Researcher: The target is a DUF1905 domain-containing protein from Deinococcus, and the binder is a nanobody.

Target sequence: MKVRFTDGRVRVRIDDLELAALHAGTALRVQVPWEGGGWSLTLDPVLGHTVGEHGRLRVGVRDVLDTLSDPDREGVVLPGPPSVNVEKDYGPQHT

Starting nanobody: QVQLVESGGGLVQAGGSLRLSCAASGRTFGIAAMGWYRQAPGKQRELVAAINIFGIIKYGDFVKGRFTISRGNAKNTVYLQMNSLSVEDTAVYYCAASNEIDTNGGGFGVEDMDYWGQGTQVTVSS

Computed backbone of the complex, before any changes:
Amino acid sequence: MKVRFTDGRVRVRIDDLELAALHAGTALRVQVPWEGGGWSLTLDPVLGHTVGEHGRLRVGVRDVLDTLSDPDREGVVLPGPPSVNVEKDYGPQHT
Amino acid sequence: QVQLVESGGGLVQAGGSLRLSCAASGRTFGIAAMGWYRQAPGKQRELVAAINIFGIIKYGDFVKGRFTISRGNAKNTVYLQMNSLSVEDTAVYYCAASNEIDTNGGGFGVEDMDYWGQGTQVTVSS
């Protein structure tokens, strides 16, 4: 899973295995340390909205899983704040 | 906007050592990886060493245990300890940083870096 933060936006890119895990009900999580504690981001396949608290962002993707599985769609935009783009990652990024 | 400032380059005799430092400043909040890349005249820029926020490290194959990357505790700073230098290590060394977190252990390629320093010359004399 690839995650990028910019001005009030979050971009998350997932591959086919990660999308399949979401369809199976498995959340995808990244945890990032920083000075003073850290933060986490979770794509939650059973949650229908986004919840955030003290460096924890839980992005509900329940209602967009079918859209993400559509081969003609490159991703979805979940309104914010923060705005979250969930996109499909087609490239080999592992070298 | 992120600015990267390298220091520690210079002239060194073969078999010697150098320590490079890179400090990131500006909007450093999203920095997910930092590393060192080098380019010799007529060659493509190549990975020397990079470290991400998970502590995953990747070295270029030519390093063969001679170099060690480390991160500073309090700031977006990386160091490269270069030992057993040879004339083949002569190049411009660039600091680079990426805003993209990759949980699968990738993201260390030249193409993955979002910010580049101006580079510091390392020259190894025989």

Where do they meet?

Modeller: At a site made mostly of strands. The target offers the basic side chains K2, R4, R11 and R13, the hydrophobic V3, F5, V30, V32 and W39, and the acidic D7 and D15 in loops. Numbering is sequential along each chain and follows no antibody scheme. Every structure and outcome here is a computed prediction, with no measurement behind it.

Researcher: Call the running best the template, beginning with this nanobody. What does N99Q/G106L do?

Modeller: Predicted affinity falls. In the template's CDR3, N99 rests against target R4, while G106 has no lasting contact. The variant cannot be placed reliably on the target, and neither mutation can be blamed alone.

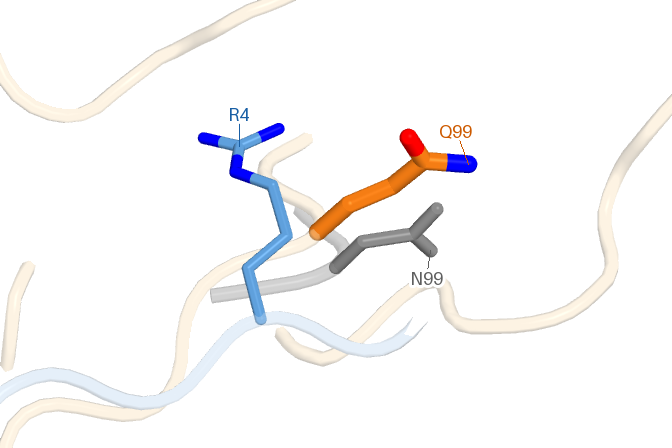
N99Q beside target R4, with the old side chain in gray, the new one in orange and the target in blue. Only one of the repeated predictions is pictured each time, with dashes for its possible hydrogen bonds; the text follows the consensus of the predictions, so the two can differ.

Researcher: What about E100Y?

Modeller: Computed binding goes down sharply. Binder E100 lies against target K2 and forms salt bridges with R4 and R11, whereas tyrosine gives no dependable pose. Losing a negative charge among basic residues is the likely cause.

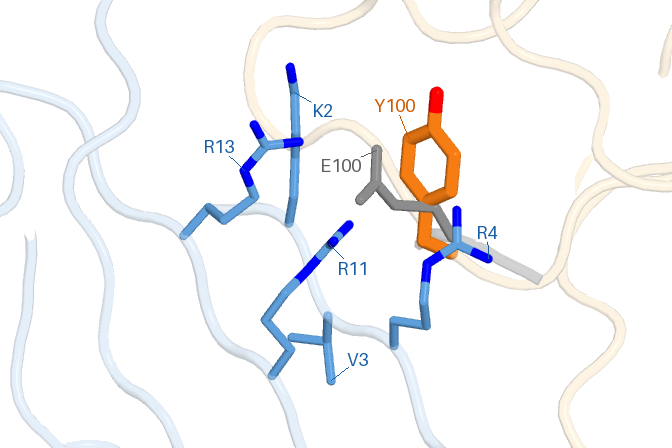
E100Y, overlaid on the template's pose, with target K2, R4, R11 and R13.

Researcher: And N99L?

Modeller: This variant is expected to be a stronger binder and becomes the template. Like asparagine, leucine sits against target R4, but it may better suit the hydrocarbon stretch of the arginine side chain.

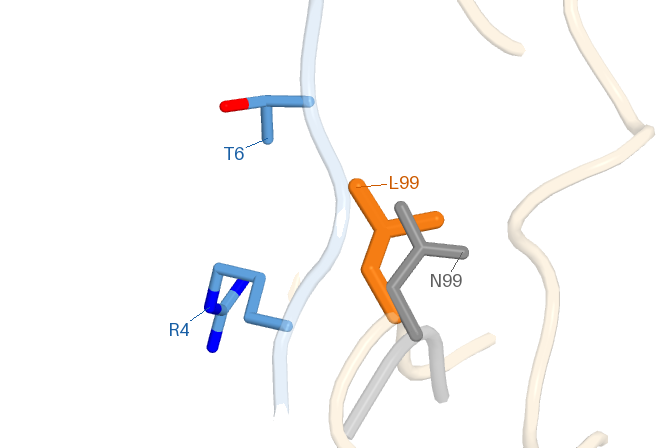
N99L with target R4 and T6.

Researcher: How does I101W fare?

Modeller: Predicted affinity falls steeply. Binder I101 makes a backbone hydrogen bond with target V3 and nestles against V3 and W39. With tryptophan the pose is uncertain, perhaps because the large ring does not fit while the backbones stay paired.

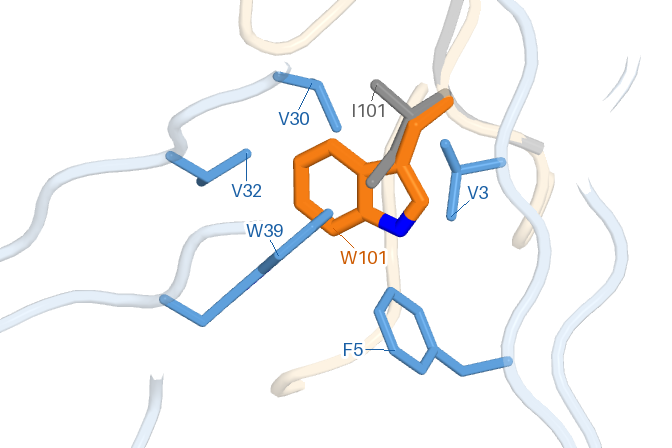
I101W with target V3, F5, V30, V32 and W39.

Researcher: What happens with E100D?

Modeller: Computed binding is about the same, so E100 stays. In this template, glutamate touches target K2 and pairs with R4. Aspartate pairs with R4 and R11, while binder N104 gains a hydrogen bond to target E18 and binder D112 a salt bridge to target K2. These bring no net advantage, but the shorter acid seems tolerated.

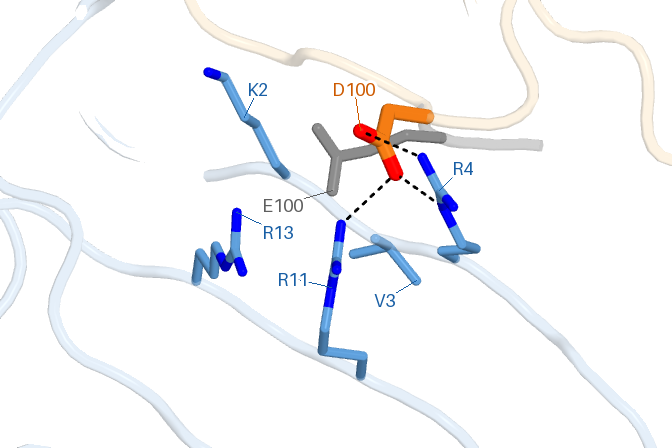
E100D with target K2, R4, R11 and R13.

Researcher: And A32I/L99N?

Modeller: It is expected to be a much weaker binder. Binder A32, in CDR1, has no persistent contact, L99 leans on target R4, and the variant has no trustworthy placement. Giving up leucine probably contributes, though the effect of A32I is not isolated.

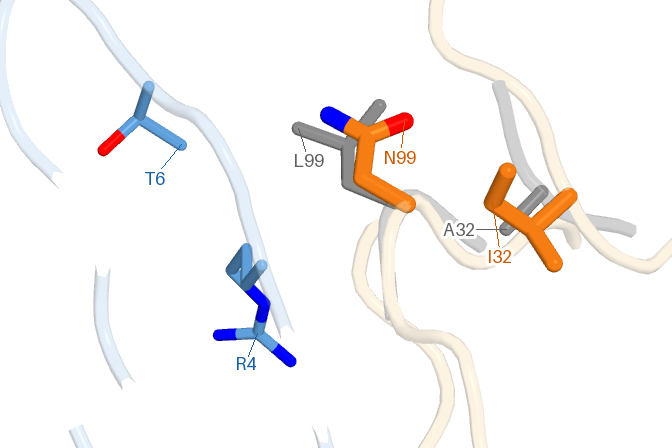
L99N and A32I, with target R4 and T6.

Researcher: What does R27F do in CDR1?

Modeller: It is predicted to diminish binding. Binder R27 forms a salt bridge with target D7. Phenylalanine cannot pair with that charge and finds no steady contact in exchange.

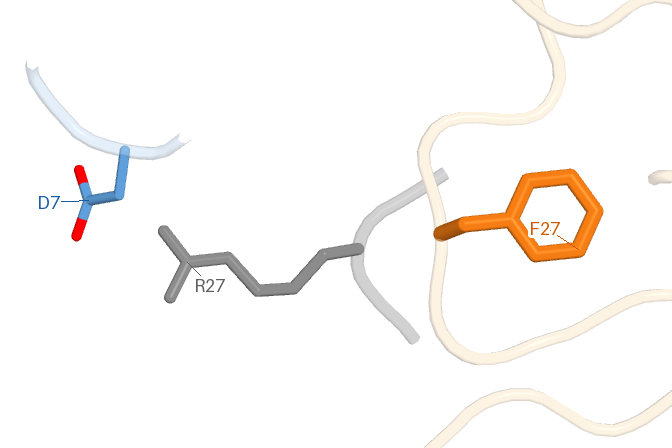
R27F with target D7.

Researcher: How about F54L/N104K?

Modeller: Predicted affinity rises, and both mutations enter the template. In CDR2, F54 touches target V30 and V32, while leucine keeps only V30. Binder N104 merely grazes target M1, D15 and E18, whereas lysine forms a salt bridge with D15. That charge pair plausibly explains the gain, but this variant alone cannot separate the mutations.

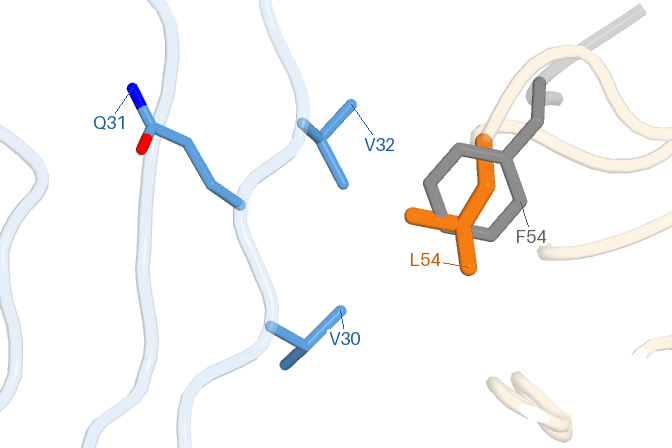
F54L with target V30, Q31 and V32.

Researcher: And I53V next door?

Modeller: Computed binding holds level, and the template keeps I53. Either side chain rests on target V32, so isoleucine's extra carbon appears dispensable.

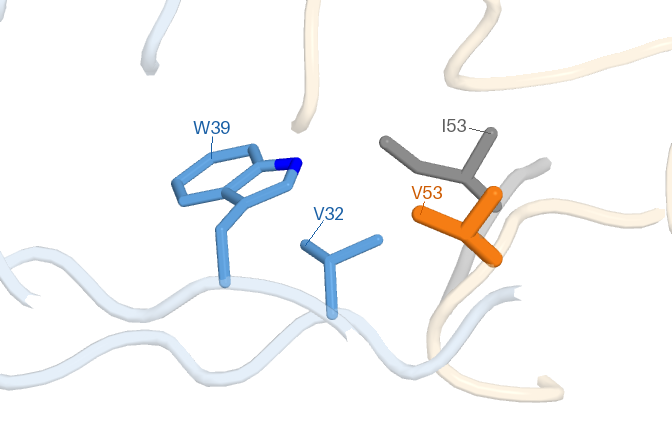
I53V with target V32 and W39.

Researcher: What about R27Y?

Modeller: Predicted affinity is essentially unchanged, so R27 remains. The salt bridge to target D7 gives way to a hydrogen bond with the backbone of target F5. Tyrosine's hydroxyl, which phenylalanine lacks, may supply the compensation.

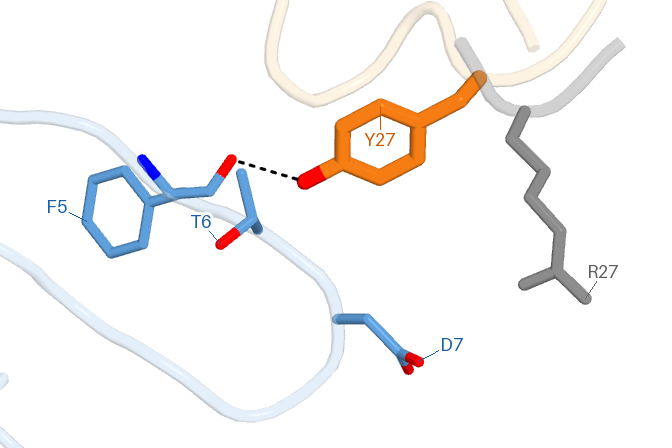
R27Y with target F5, T6 and D7.

Researcher: What comes of L54F/L99S?

Modeller: Computed binding goes down. Binder F54 reaches target V32 as well as V30, and S99 hydrogen bonds to target R4 where leucine lay against it. I suspect the lost nonpolar contact matters, since leucine also outperforms asparagine there, but both positions change together.

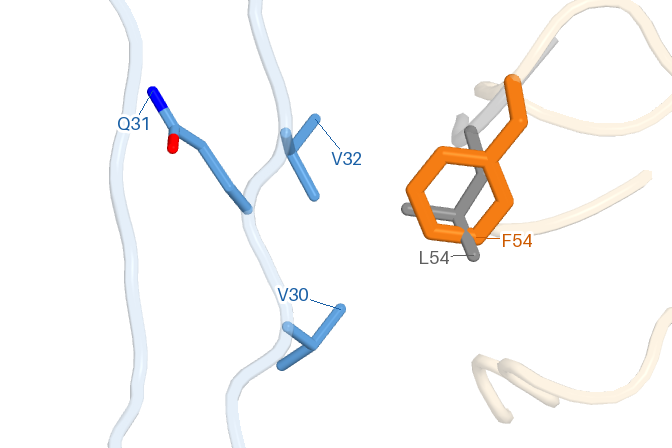
L54F with target V30, Q31 and V32.

Researcher: How does E100Y do on the current template?

Modeller: Again, it is expected to be a far weaker binder. Glutamate's salt bridges to target R4 and R11 are lost, and no convincing pose emerges. The mutations adopted since apparently cannot make up for the missing acid.

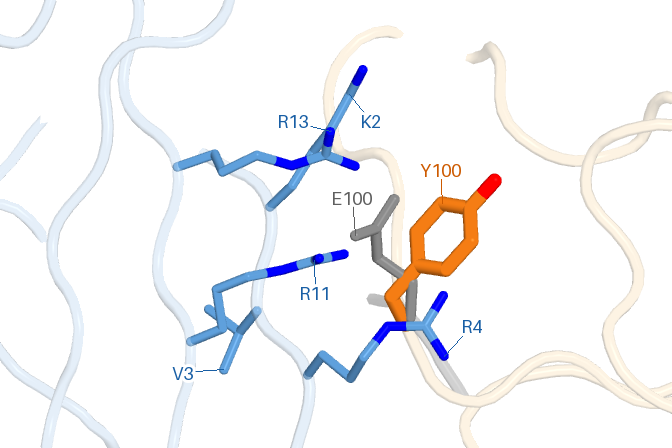
E100Y, superimposed on the template's pose, with target K2, R4, R11 and R13.

Researcher: And F29R?

Modeller: Predicted affinity falls. Binder F29 lies against target F5, while arginine settles on no partner. A charged, flexible side chain is probably a poor match for that aromatic surface.

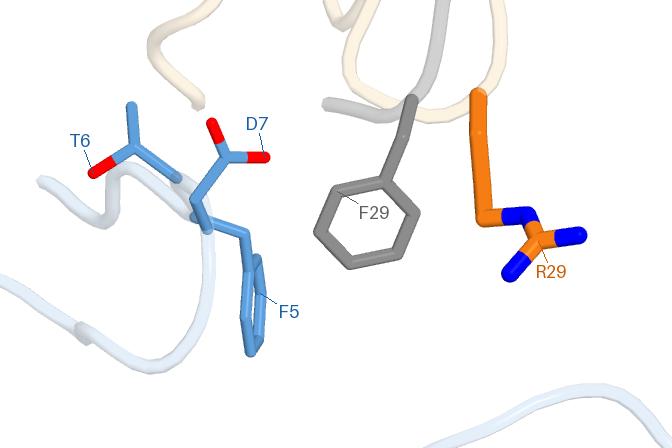
F29R with target F5, T6 and D7.

Researcher: What does L54F do by itself?

Modeller: Computed binding hardly moves, and L54 is retained. The contact shifts from target V30 to V32. With both hydrophobic residues serving similarly, N104K probably drives the gain in F54L/N104K, and L99S the loss in L54F/L99S.

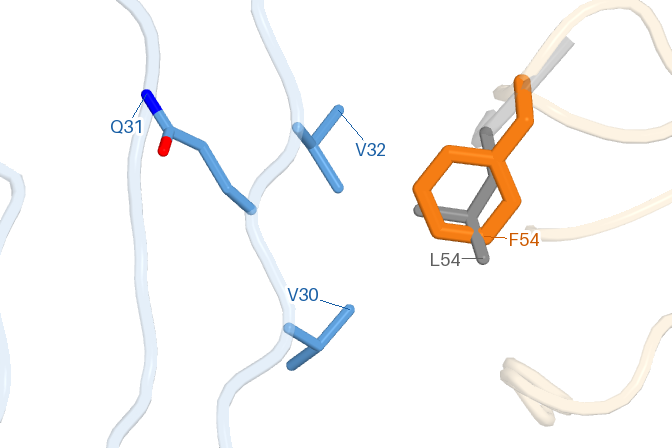
L54F alone, with target V30, Q31 and V32.

Researcher: How about E100F?

Modeller: It is predicted to diminish binding greatly. Phenylalanine cannot reproduce glutamate's pairing with target R4 and R11, and the binder's placement becomes unreliable. Since aspartate is tolerated, lost charge is a reasonable explanation, though aromatic bulk could also count.

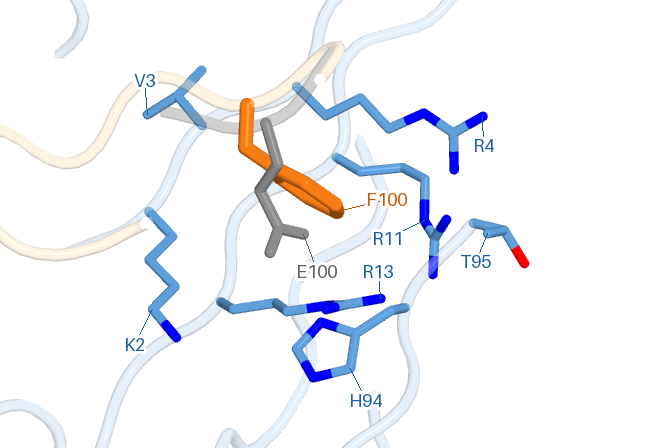
E100F with target residues including K2, R4, R11 and R13.

Researcher: And I101L?

Modeller: Computed binding goes up, making this the template. Leucine preserves the backbone hydrogen bond to target V3 and the contact with W39, but no longer presses against V3. The contacts do not explain the improvement.

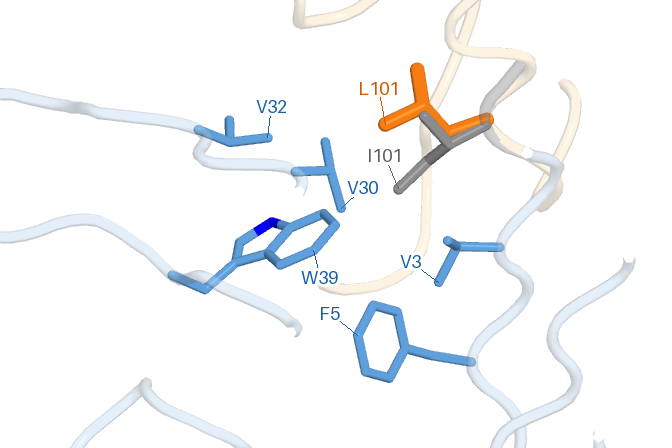
I101L with target V3, F5, V30, V32 and W39.

Researcher: What about I53V/G107L?

Modeller: The pair is predicted to boost binding and is carried forward. Binder I53 touches target V32 and W39 here, and valine keeps only V32. Binder G107 has no stable contact, but leucine lies against target K2, and binder E100 gains a salt bridge to target R13. Because I53V alone is neutral on an earlier template, G107L is the likelier contributor, perhaps by covering the lysine's hydrocarbon stem.

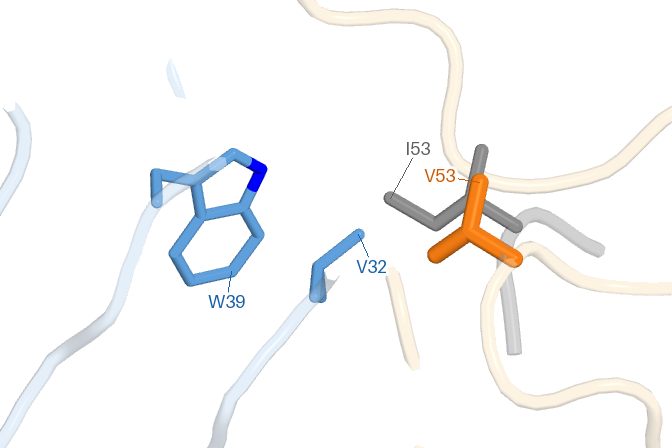
I53V with target V32 and W39.

Researcher: Which design is best overall?

Modeller: The one carrying I53V/F54L/N99L/I101L/N104K/G107L. It has a confidently modelled interface and is expected to be a far stronger binder than the start.

Its sequence: QVQLVESGGGLVQAGGSLRLSCAASGRTFGIAAMGWYRQAPGKQRELVAAINVLGIIKYGDFVKGRFTISRGNAKNTVYLQMNSLSVEDTAVYYCAASLELDTKGGLFGVEDMDYWGQGTQVTVSS

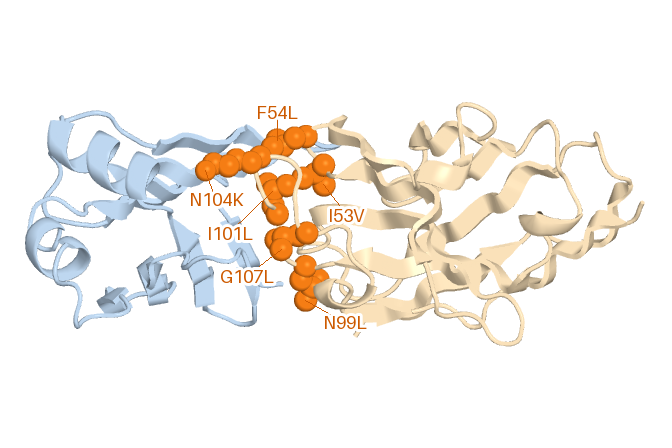
The whole final complex, with the target in pale blue, the binder in pale orange and side chains that differ from the start as orange spheres.

Researcher: So what does this target want from a binder?

Modeller: The predictions favor a CDR3 that matches both its backbone and its charges. Binder L101 and T103 hydrogen bond to the backbone of target V3 and M1, respectively. An acid at binder position 100 faces target R4, R11 and R13, and a lysine at 104 meets target D15. Binder D102 touches target K2 and binder D114 pairs with target R4, though neither is varied, nor is T103.

Around these, the predictions favor leucine at binder positions 99 and 101, and probably 107, against target R4, W39 and K2. Binder positions 53 and 54 accept each of the hydrophobic residues tried beside target V32 and V30. Phenylalanine at binder position 29 suits the target's aromatic F5, W34 and W39, while position 27 prefers a side chain able to make a polar contact, either arginine or tyrosine.

Above all, the predictions argue against aromatic residues at binder position 100 and tryptophan at 101. They also disfavor small polar residues at 99, phenylalanine at 27 and arginine at 29.